The target is the ribbon-helix-helix protein CopG domain-containing protein from Lachnospiraceae bacterium.

Target sequence: MERVRKGVYLEKDVIEECDRMLTAADARSRNEFIEKALKFYLGYLKTNQAEDYQLQSVSSMVSGTIRDTENRLARMDFKLAVEIAKLAHIIASVYEIDGETLQRLQQKCVEEVKRINGAIWFEDVYRYQKKE

Starting minibinder sequence: NKKLLKLVERRIDTFKESQKEQKKIIDSSVDGDEDEKRKALAEKYGAIGAEMYAELLMLKSIVEQ

Computed backbone of the complex, before any changes:
Amino acid sequence: MERVRKGVYLEKDVIEECDRMLTAADARSRNEFIEKALKFYLGYLKTNQAEDYQLQSVSSMVSGTIRDTENRLARMDFKLAVEIAKLAHIIASVYEIDGETLQRLQQKCVEEVKRINGAIWFEDVYRYQKKE
Amino acid sequence: NKKLLKLVERRIDTFKESQKEQKKIIDSSVDGDEDEKRKALAEKYGAIGAEMYAELLMLKSIVEQ
């Protein structure tokens, strides 16, 4: 393919951020970064099927094995665990609860949930939740 | 502290949606000749879910005091 040279006017802040992101974009130069970005955006615009493009990317990640199913489940739980941990830290900070007290409360709640159901039946856990 | 209670309740709702989705994935990803694997997945991820729910209930109880 032939390459041509064209000048463009871009906001200074945009150019400076492009230069900072060269390694993250796996680009050897500003010109390469810009070309990659244009190819990506042109591909996006050509597709009335932006949904199909995302499905193809996801499909190649998800297609295939039972191991991939277990990885999906683990990622879903990990994301939830992170969100719960963040909320716990916020609450502990606001209520000035030390880690030892949190651990004791957690153990008590785990035992209560296990009494409801040794295997999780989602509805059984709800039934134990009191609303007063 | 009504803001914190709403955040905890939102996390509980997110957890519930995730549990429904995990159940769908487990039920749909294993055919009849792999019933033992389906049961093992349901037990494993059910136990993990119970521990998460217990933590959410603990947090809700703290905020409701």
């Amino acid at each position: 393919m032939e390459r041509v040279r064209k000048g463009v006017y871009l906001e200074k802040d945009v150019i400076e951020e492009c230069d900072r992101m060269l390694t993250a974009a796996d680009a050897r130069s500003r010109n390469e970064f810009i070309e990659k970005a244009l190819k990506f955006y042109l591909g996006y615009l050509k597709t009335n099927q932006a949904e199909d493009y995302q499905l193809q990317s996801v499909s190649s990640m998800v297609s295939g094995t039972i191991r991939d199913t277990e990885n999906r489940l683990a990622r879903m739980d990990f994301k939830l665990a992170v969100e719960i941990a963040k909320l716990a830290h916020i609450i502990a900070s606001v209520y000035e609860i030390d880690g030892e007290t949190l651990q004791r409360l957690q153990q008590k709640c785990v035992e209560e949930v296990k009494r409801i159901n040794g295997a999780i039946w989602f509805e059984d856990v709800y039934r134990y939740q009191k609303k007063e | 502290n009504k803001k914190l209670l709403k955040l905890v309740e939102r996390r509980i709702d997110t957890f519930k949606e995730s549990q429904k989705e995990q159940k769908k994935i487990i039920d749909s990803s294993v055919d009849g000749d792999e019933d033992e694997k389906r049961k093992a997945l349901a037990e494993k991820y059910g136990a993990i879910g119970a521990e998460m729910y217990a933590e959410l209930l603990m947090l809700k109880s703290i905020v409701e005091q």

All structures and binding effects described here came from computation rather than experiment.

## Trial 1: S29 and Y45

Making S29→N and Y45→R in the starting design, the first template, decreased predicted affinity. The binder's S29 had grazed target T69, while Y45, in the second helix, had packed against target L73. The variant could not be placed reliably, so its contacts were unknown. Arginine may have been a poor substitute for a ring beside that leucine. Neither replacement was kept.

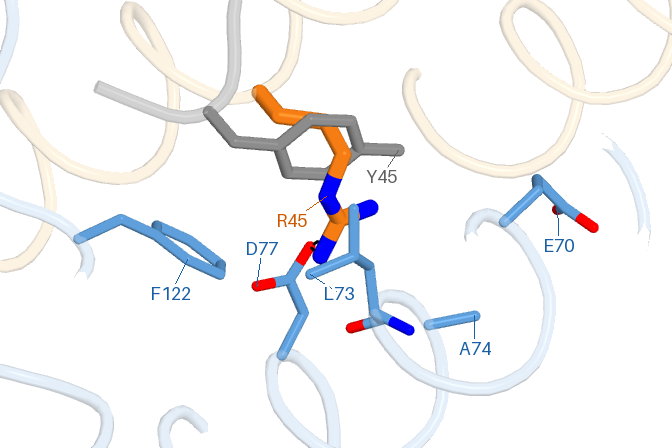
Y45→R near target E70, L73 and D77, with the old side chain in gray, the new one in orange and target residues in blue. Each close-up shows one of several predicted models, with close polar atoms joined by dashes; the description keeps to bonds found in a majority of the models.

## Trial 2: E34 and Y53

Predicted affinity decreased with E34→Y and Y53→I, and the template stayed. The binder's loop residue E34 had made no lasting contact, whereas Y53 had rested on target V125. No dependable pose emerged, though the shorter, branched isoleucine may have failed to fill the tyrosine's place.

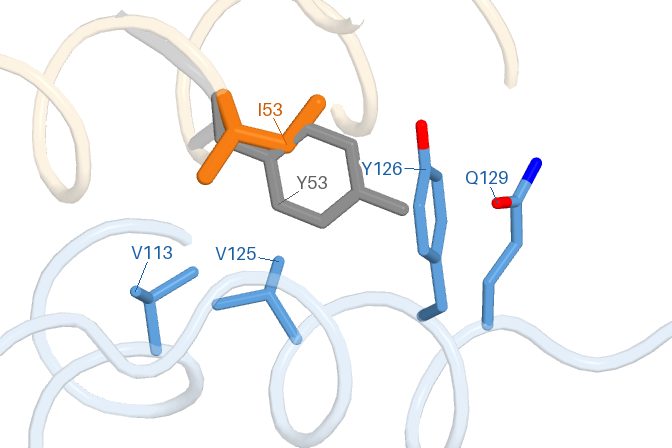
Y53→I, laid onto the earlier design's pose, with target V113, V125, Y126 and Q129.

## Trial 3: Q22, G46 and A47

Together, Q22→H, G46→L and A47→N caused a large decrease in predicted affinity and were dropped. In the first helix, Q22 had packed against target L73 and M76 and hydrogen-bonded to D77. The binder's G46 and A47 had just brushed target I120. With the variant's placement uncertain, a lost hydrogen bond and crowding at two small residues were both plausible causes.

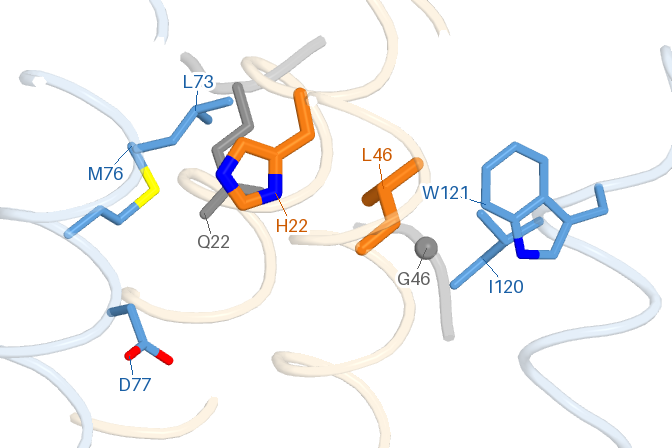
Q22→H and G46→L with target L73, M76, D77, I120 and W121.

## Trial 4: A54 and L57

The pair A54→F and L57→M decreased predicted affinity sharply, leaving the template unchanged. The binder's A54 had nestled against target C109, V110 and V113, and L57 had skimmed V113. There was no trustworthy model of the new complex, but a phenyl ring may have been too large for a site occupied by a methyl group.

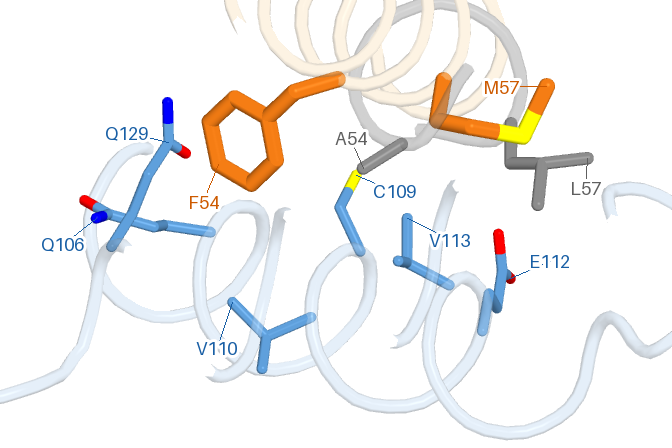
A54→F and L57→M with target Q106, C109, V110 and V113.

## Trial 5: I26, Y45 and V63

A steep decrease in predicted affinity followed I26→N, Y45→I and V63→L, and none was retained. The binder's I26 and Y45 had both leaned on target L73, and V63 on target I91. The variant's binding mode was unresolved. Making one partner of L73 polar while shortening another could have stripped that leucine of its hydrophobic cover.

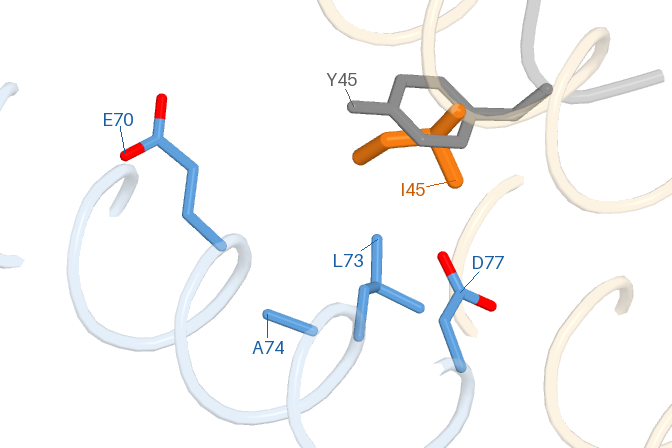
Y45→I with target E70, L73, A74 and D77.

## Trial 6: S29 and M58

With S29→D and M58→V, predicted affinity increased, and this variant became the template. Where serine had hardly reached target T69, D29 packed against it and formed a hydrogen bond, an interaction well suited to a carboxylate and a hydroxyl. V58 gave up methionine's contact with target L102 but held L105, Q106 and C109.

Elsewhere, binder L7, Y53 and L57 gained packing on target L87, V113 and C109, respectively. Binder R11 lost its packing on target E83, as did A54 on C109 and V113. The new hydrogen bond and the repacking could each have contributed.

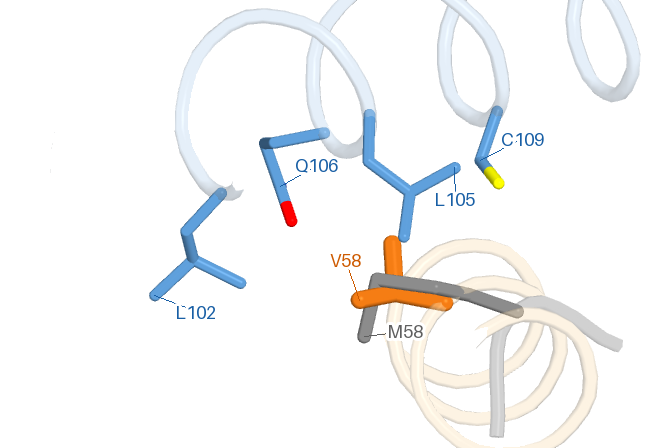
M58→V with target L102, L105, Q106 and C109.

## Trial 7: G46 and M52

Introducing G46→A and M52→Y decreased predicted affinity, so both were set aside. A46 only grazed target N117 and F122, much as glycine had grazed N117. Y52 met the same target residues as methionine: D77, L80, A81 and I84. Binder F15 gained target L80, and Y45 took over from I48 on target D77, while I25 lost target M76. These exchanges did not clearly explain the result, although a rigid ring may have fitted less comfortably than flexible methionine.

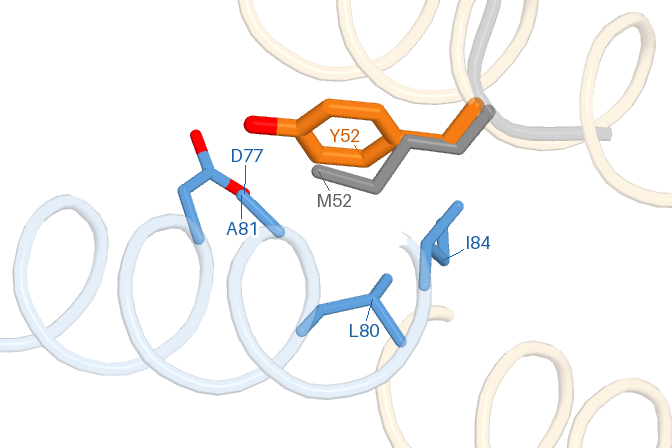
M52→Y with target D77, L80, A81 and I84.

## Trial 8: Q19, I48 and M52

Predicted affinity decreased greatly on combining Q19→M, I48→K and M52→R, and the template stood. The binder's Q19 had lightly touched target D77, W121 and F122. I48 had packed on target D77, and M52 on D77, L80, A81 and I84. No convincing pose was found. Positive charges might seem to suit D77, but arginine at 52 would also have faced a largely hydrophobic patch, where burying a charge is costly.

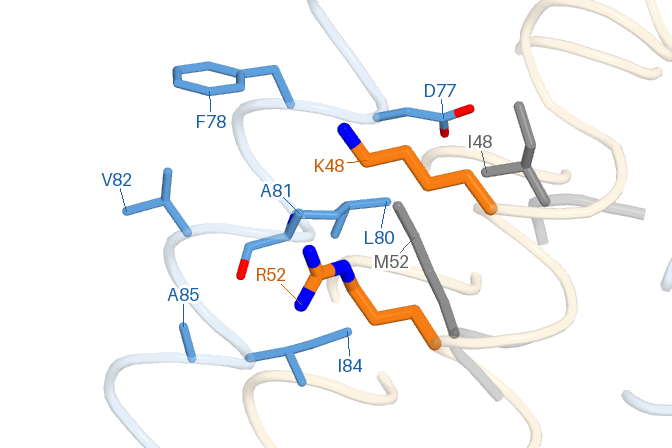
M52→R and I48→K, laid onto the earlier design's pose, with target D77, L80, A81 and I84.

## Trial 9: D29 and G49

The replacements D29→E and G49→D brought a large decrease in predicted affinity and were discarded. D29 had packed against and hydrogen-bonded to target T69, while binder G49 had no persistent partner. The variant lacked a reliable placement. Glutamate's extra carbon might have spoiled the hydrogen bond, or aspartate might have intruded where glycine left room.

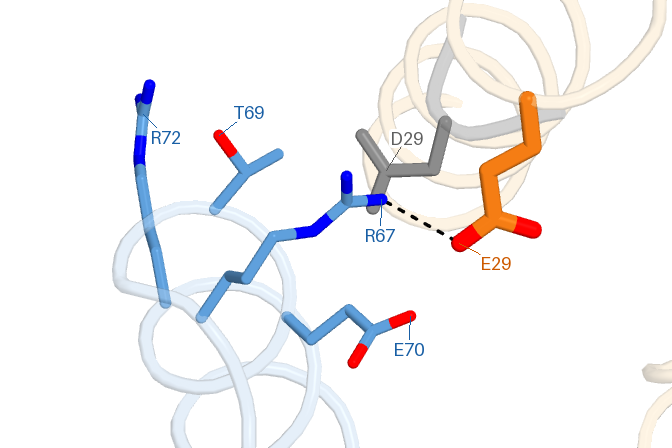
D29→E with target R67, T69, E70 and R72.

## Trial 10: R11 and Y53

When R11→I was paired with Y53→F, predicted affinity decreased markedly, and neither went forward. I11 kept arginine's packing on target L87 but could not form its salt bridge to E83. F53 lay against target F122, whereas tyrosine had lain against V113. Binder F15 and Y45 picked up target L80 and D77, respectively, and I25 lost target M76. The missing salt bridge and the changed packing of the ring were both possible causes.

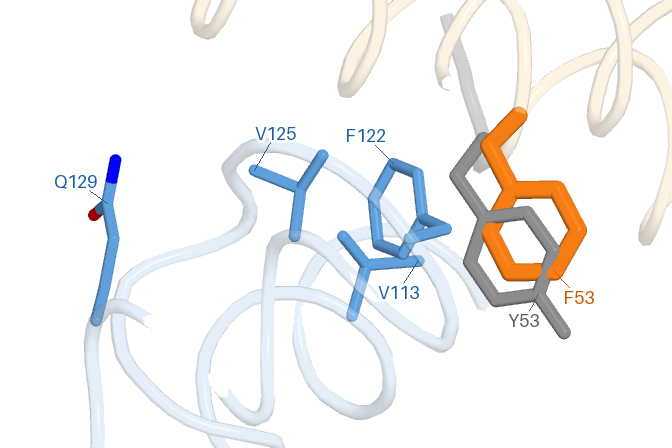
Y53→F with target V113, F122, V125 and Q129.

## Trial 11: K16, V30 and S61

The combination K16→F, V30→F and S61→R increased predicted affinity and gave a new template. In the binder's loop, F30 reached target T69, where valine had made no stable contact. R61 preserved serine's packing on target L105 and added a salt bridge to E112. Arginine suits such a site because its chain can lie along a leucine while its tip meets an acid.

F16, like the lysine before it, had no consistent partner, and binder Y45 lost a hydrogen bond to the backbone of target E70. The new contacts at 30 and 61 probably outweighed that loss, though their shares could not be separated.

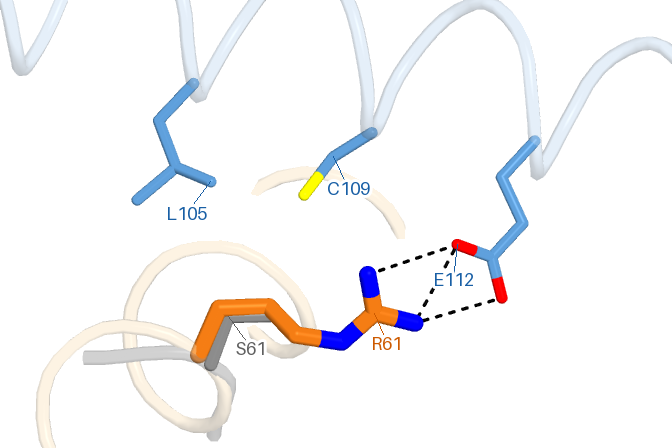
S61→R with target L105, C109 and E112.

## Trial 12: N1 and A54

Predicted affinity decreased after N1→K and A54→Q, so the template was retained. At the binder's tip, asparagine had brushed target V94 and Y95, and lysine brushed only Y95. Q54 packed on target V110, as alanine had. Binder L4 gained target Y95, and F30 and K37 gained target I66, while Y45 lost its packing on target E70. The contacts offered no clear explanation, but a larger residue at 54 had again accompanied a decrease, suggesting limited room.

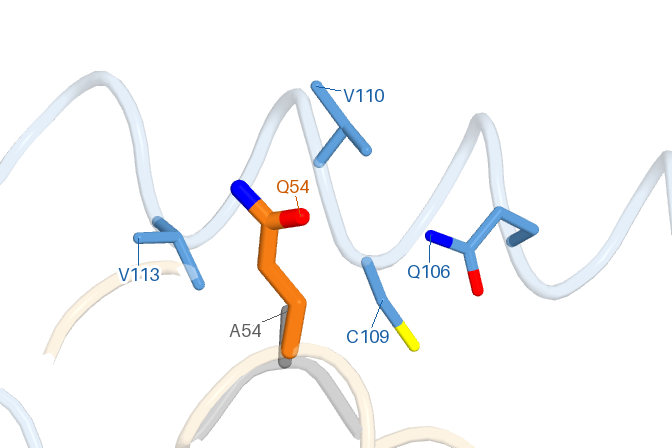
A54→Q with target Q106, C109, V110 and V113.

## Trial 13: R11 and K37

Making R11→K and K37→I increased predicted affinity, and both entered the template. K11 reproduced arginine's packing on target E83 and L87 and its salt bridge to E83. Set beside the isoleucine variant, this suggested that a positive charge mattered at 11. I37 packed against target I66, a good hydrophobic match where lysine had held no steady contact.

The binder's phenylalanines also engaged further, F16 with target V125 and Q129, and F30 with target T65. D29 lost its packing on target T69. Added hydrophobic contact was a likely source of the gain.

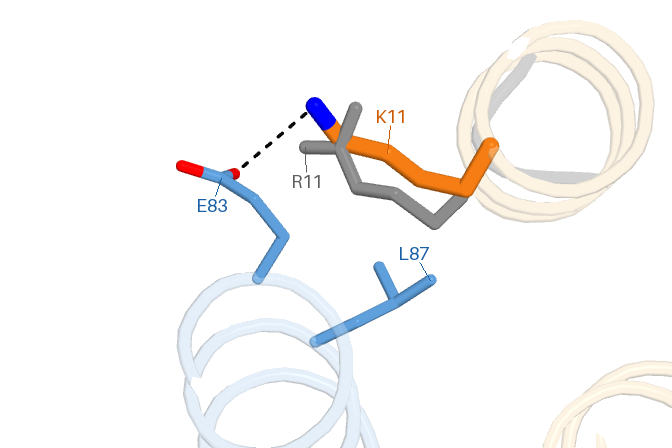
R11→K with target E83 and L87.

## Trial 14: F30 and A54

A large decrease in predicted affinity came with F30→Y and A54→W, and both were rejected. F30 had covered target T65, I66 and T69, and A54 had sat against target V110 and V113. The variant could not be positioned with any certainty. Tryptophan's bulk fitted the pattern of crowding at 54, although the added hydroxyl at 30 could not be ruled out.

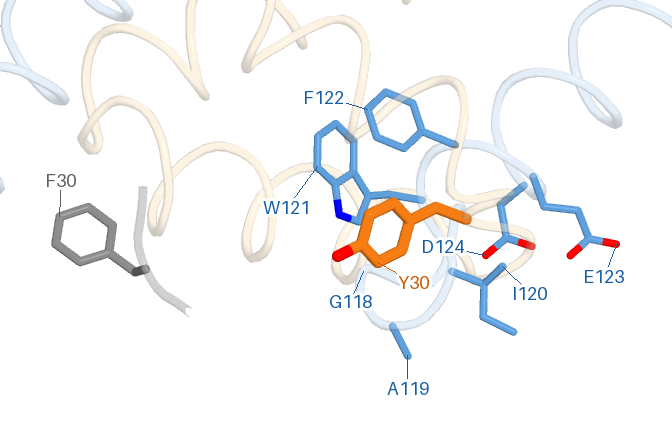
F30→Y, laid onto the earlier design's pose, with target residues G118 through D124.

## Trial 15: V8 and Y53

With V8→F and Y53→E, predicted affinity decreased steeply, and the template was left alone. F8 kept valine's contact with target L87 and added I91. E53 kept tyrosine's contacts with target V113 and V125 and added F122, but this put a carboxylate among hydrophobic side chains, probably at a cost.

Binder K11 lost its packing on target E83 and came close to the like-charged target K86. Binder L4 traded target V94 for Y95, F16 lost target V125, and F15 gained target L80. The poor charge environments at 11 and 53 may have outweighed the new packing.

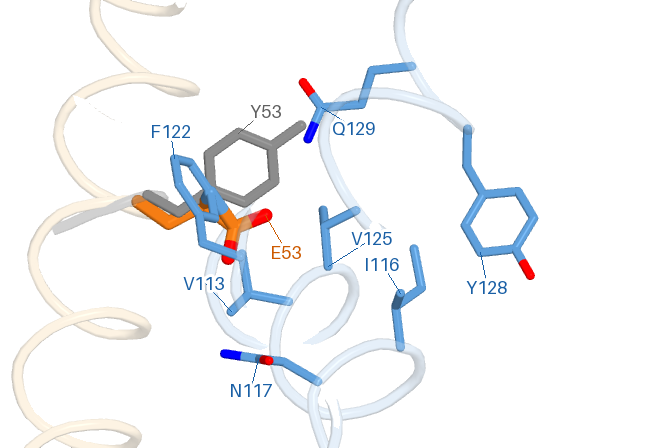
Y53→E with target V113, F122, V125 and Q129.

## Trial 16: I25 and L57

The replacements I25→V and L57→V decreased predicted affinity and were not adopted. I25 had spanned target R72, L73 and M76, but valine reached only L73. V57 merely skimmed target C109, against which leucine had packed. Binder R61 also lost its packing on target L105, while L4 gained target I91. Both valines appeared too short to maintain the earlier fit.

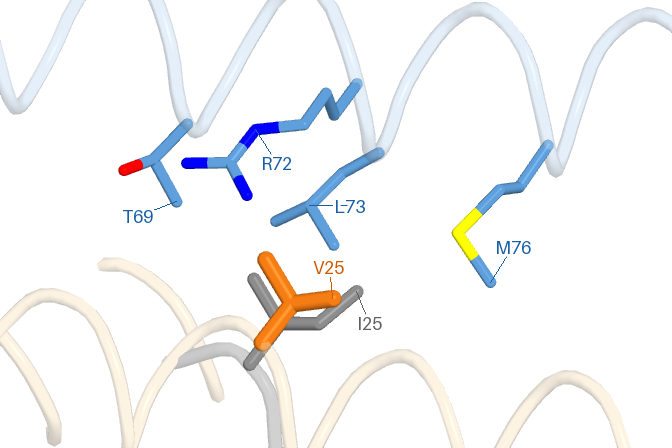
I25→V with target T69, R72, L73 and M76.

## The final design

The best design was the template from trial 13, carrying R11→K, K16→F, S29→D, V30→F, K37→I, M58→V and S61→R. Its predicted affinity was far higher than that of the starting design, and its interface was modelled with confidence.

Final sequence: NKKLLKLVERKIDTFFESQKEQKKIIDSDFDGDEDEIRKALAEKYGAIGAEMYAELLVLKRIVEQ

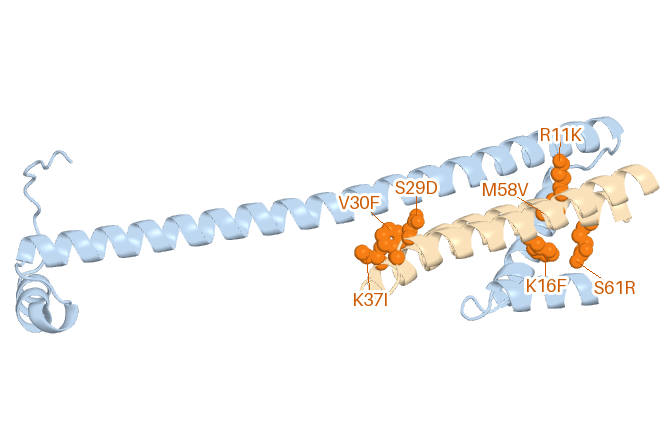
The whole final complex, with the target in pale blue, the binder in pale orange and side chains that differ from the start as orange spheres.

## What the target wants

The predictions favored two helices presenting hydrophobic side chains along an extended, mostly helical target surface. Binder I25, I26 and Y45 gathered around target L73, while F30 and I37 covered target I66. Binder M52 and L56 met target I84, and L7, V8, L59, I62 and V63 lined the stretch from target L87 to Y95. Binder Y53, A54, L57 and V58 packed along target L105 to V113, with Y53 and F16 also reaching target V125.

The favored polar residues each had a matching partner. Binder K11 paired with target E83, K44 with E70, and R61 with E112. Binder Q22 hydrogen-bonded to target D77, and D29 engaged both target T69 and R72.

Because replacements always came in groups, the lessons for single positions remain inferences. The predictions favored a positive residue at binder position 11, aspartate at 29, tyrosine at 45 and 53, flexible methionine at 52, and small residues at 46 and 54. They argued against shortening I25 or L57, adding bulk at 54, and placing charges against the hydrophobic patches met by 52 and 53.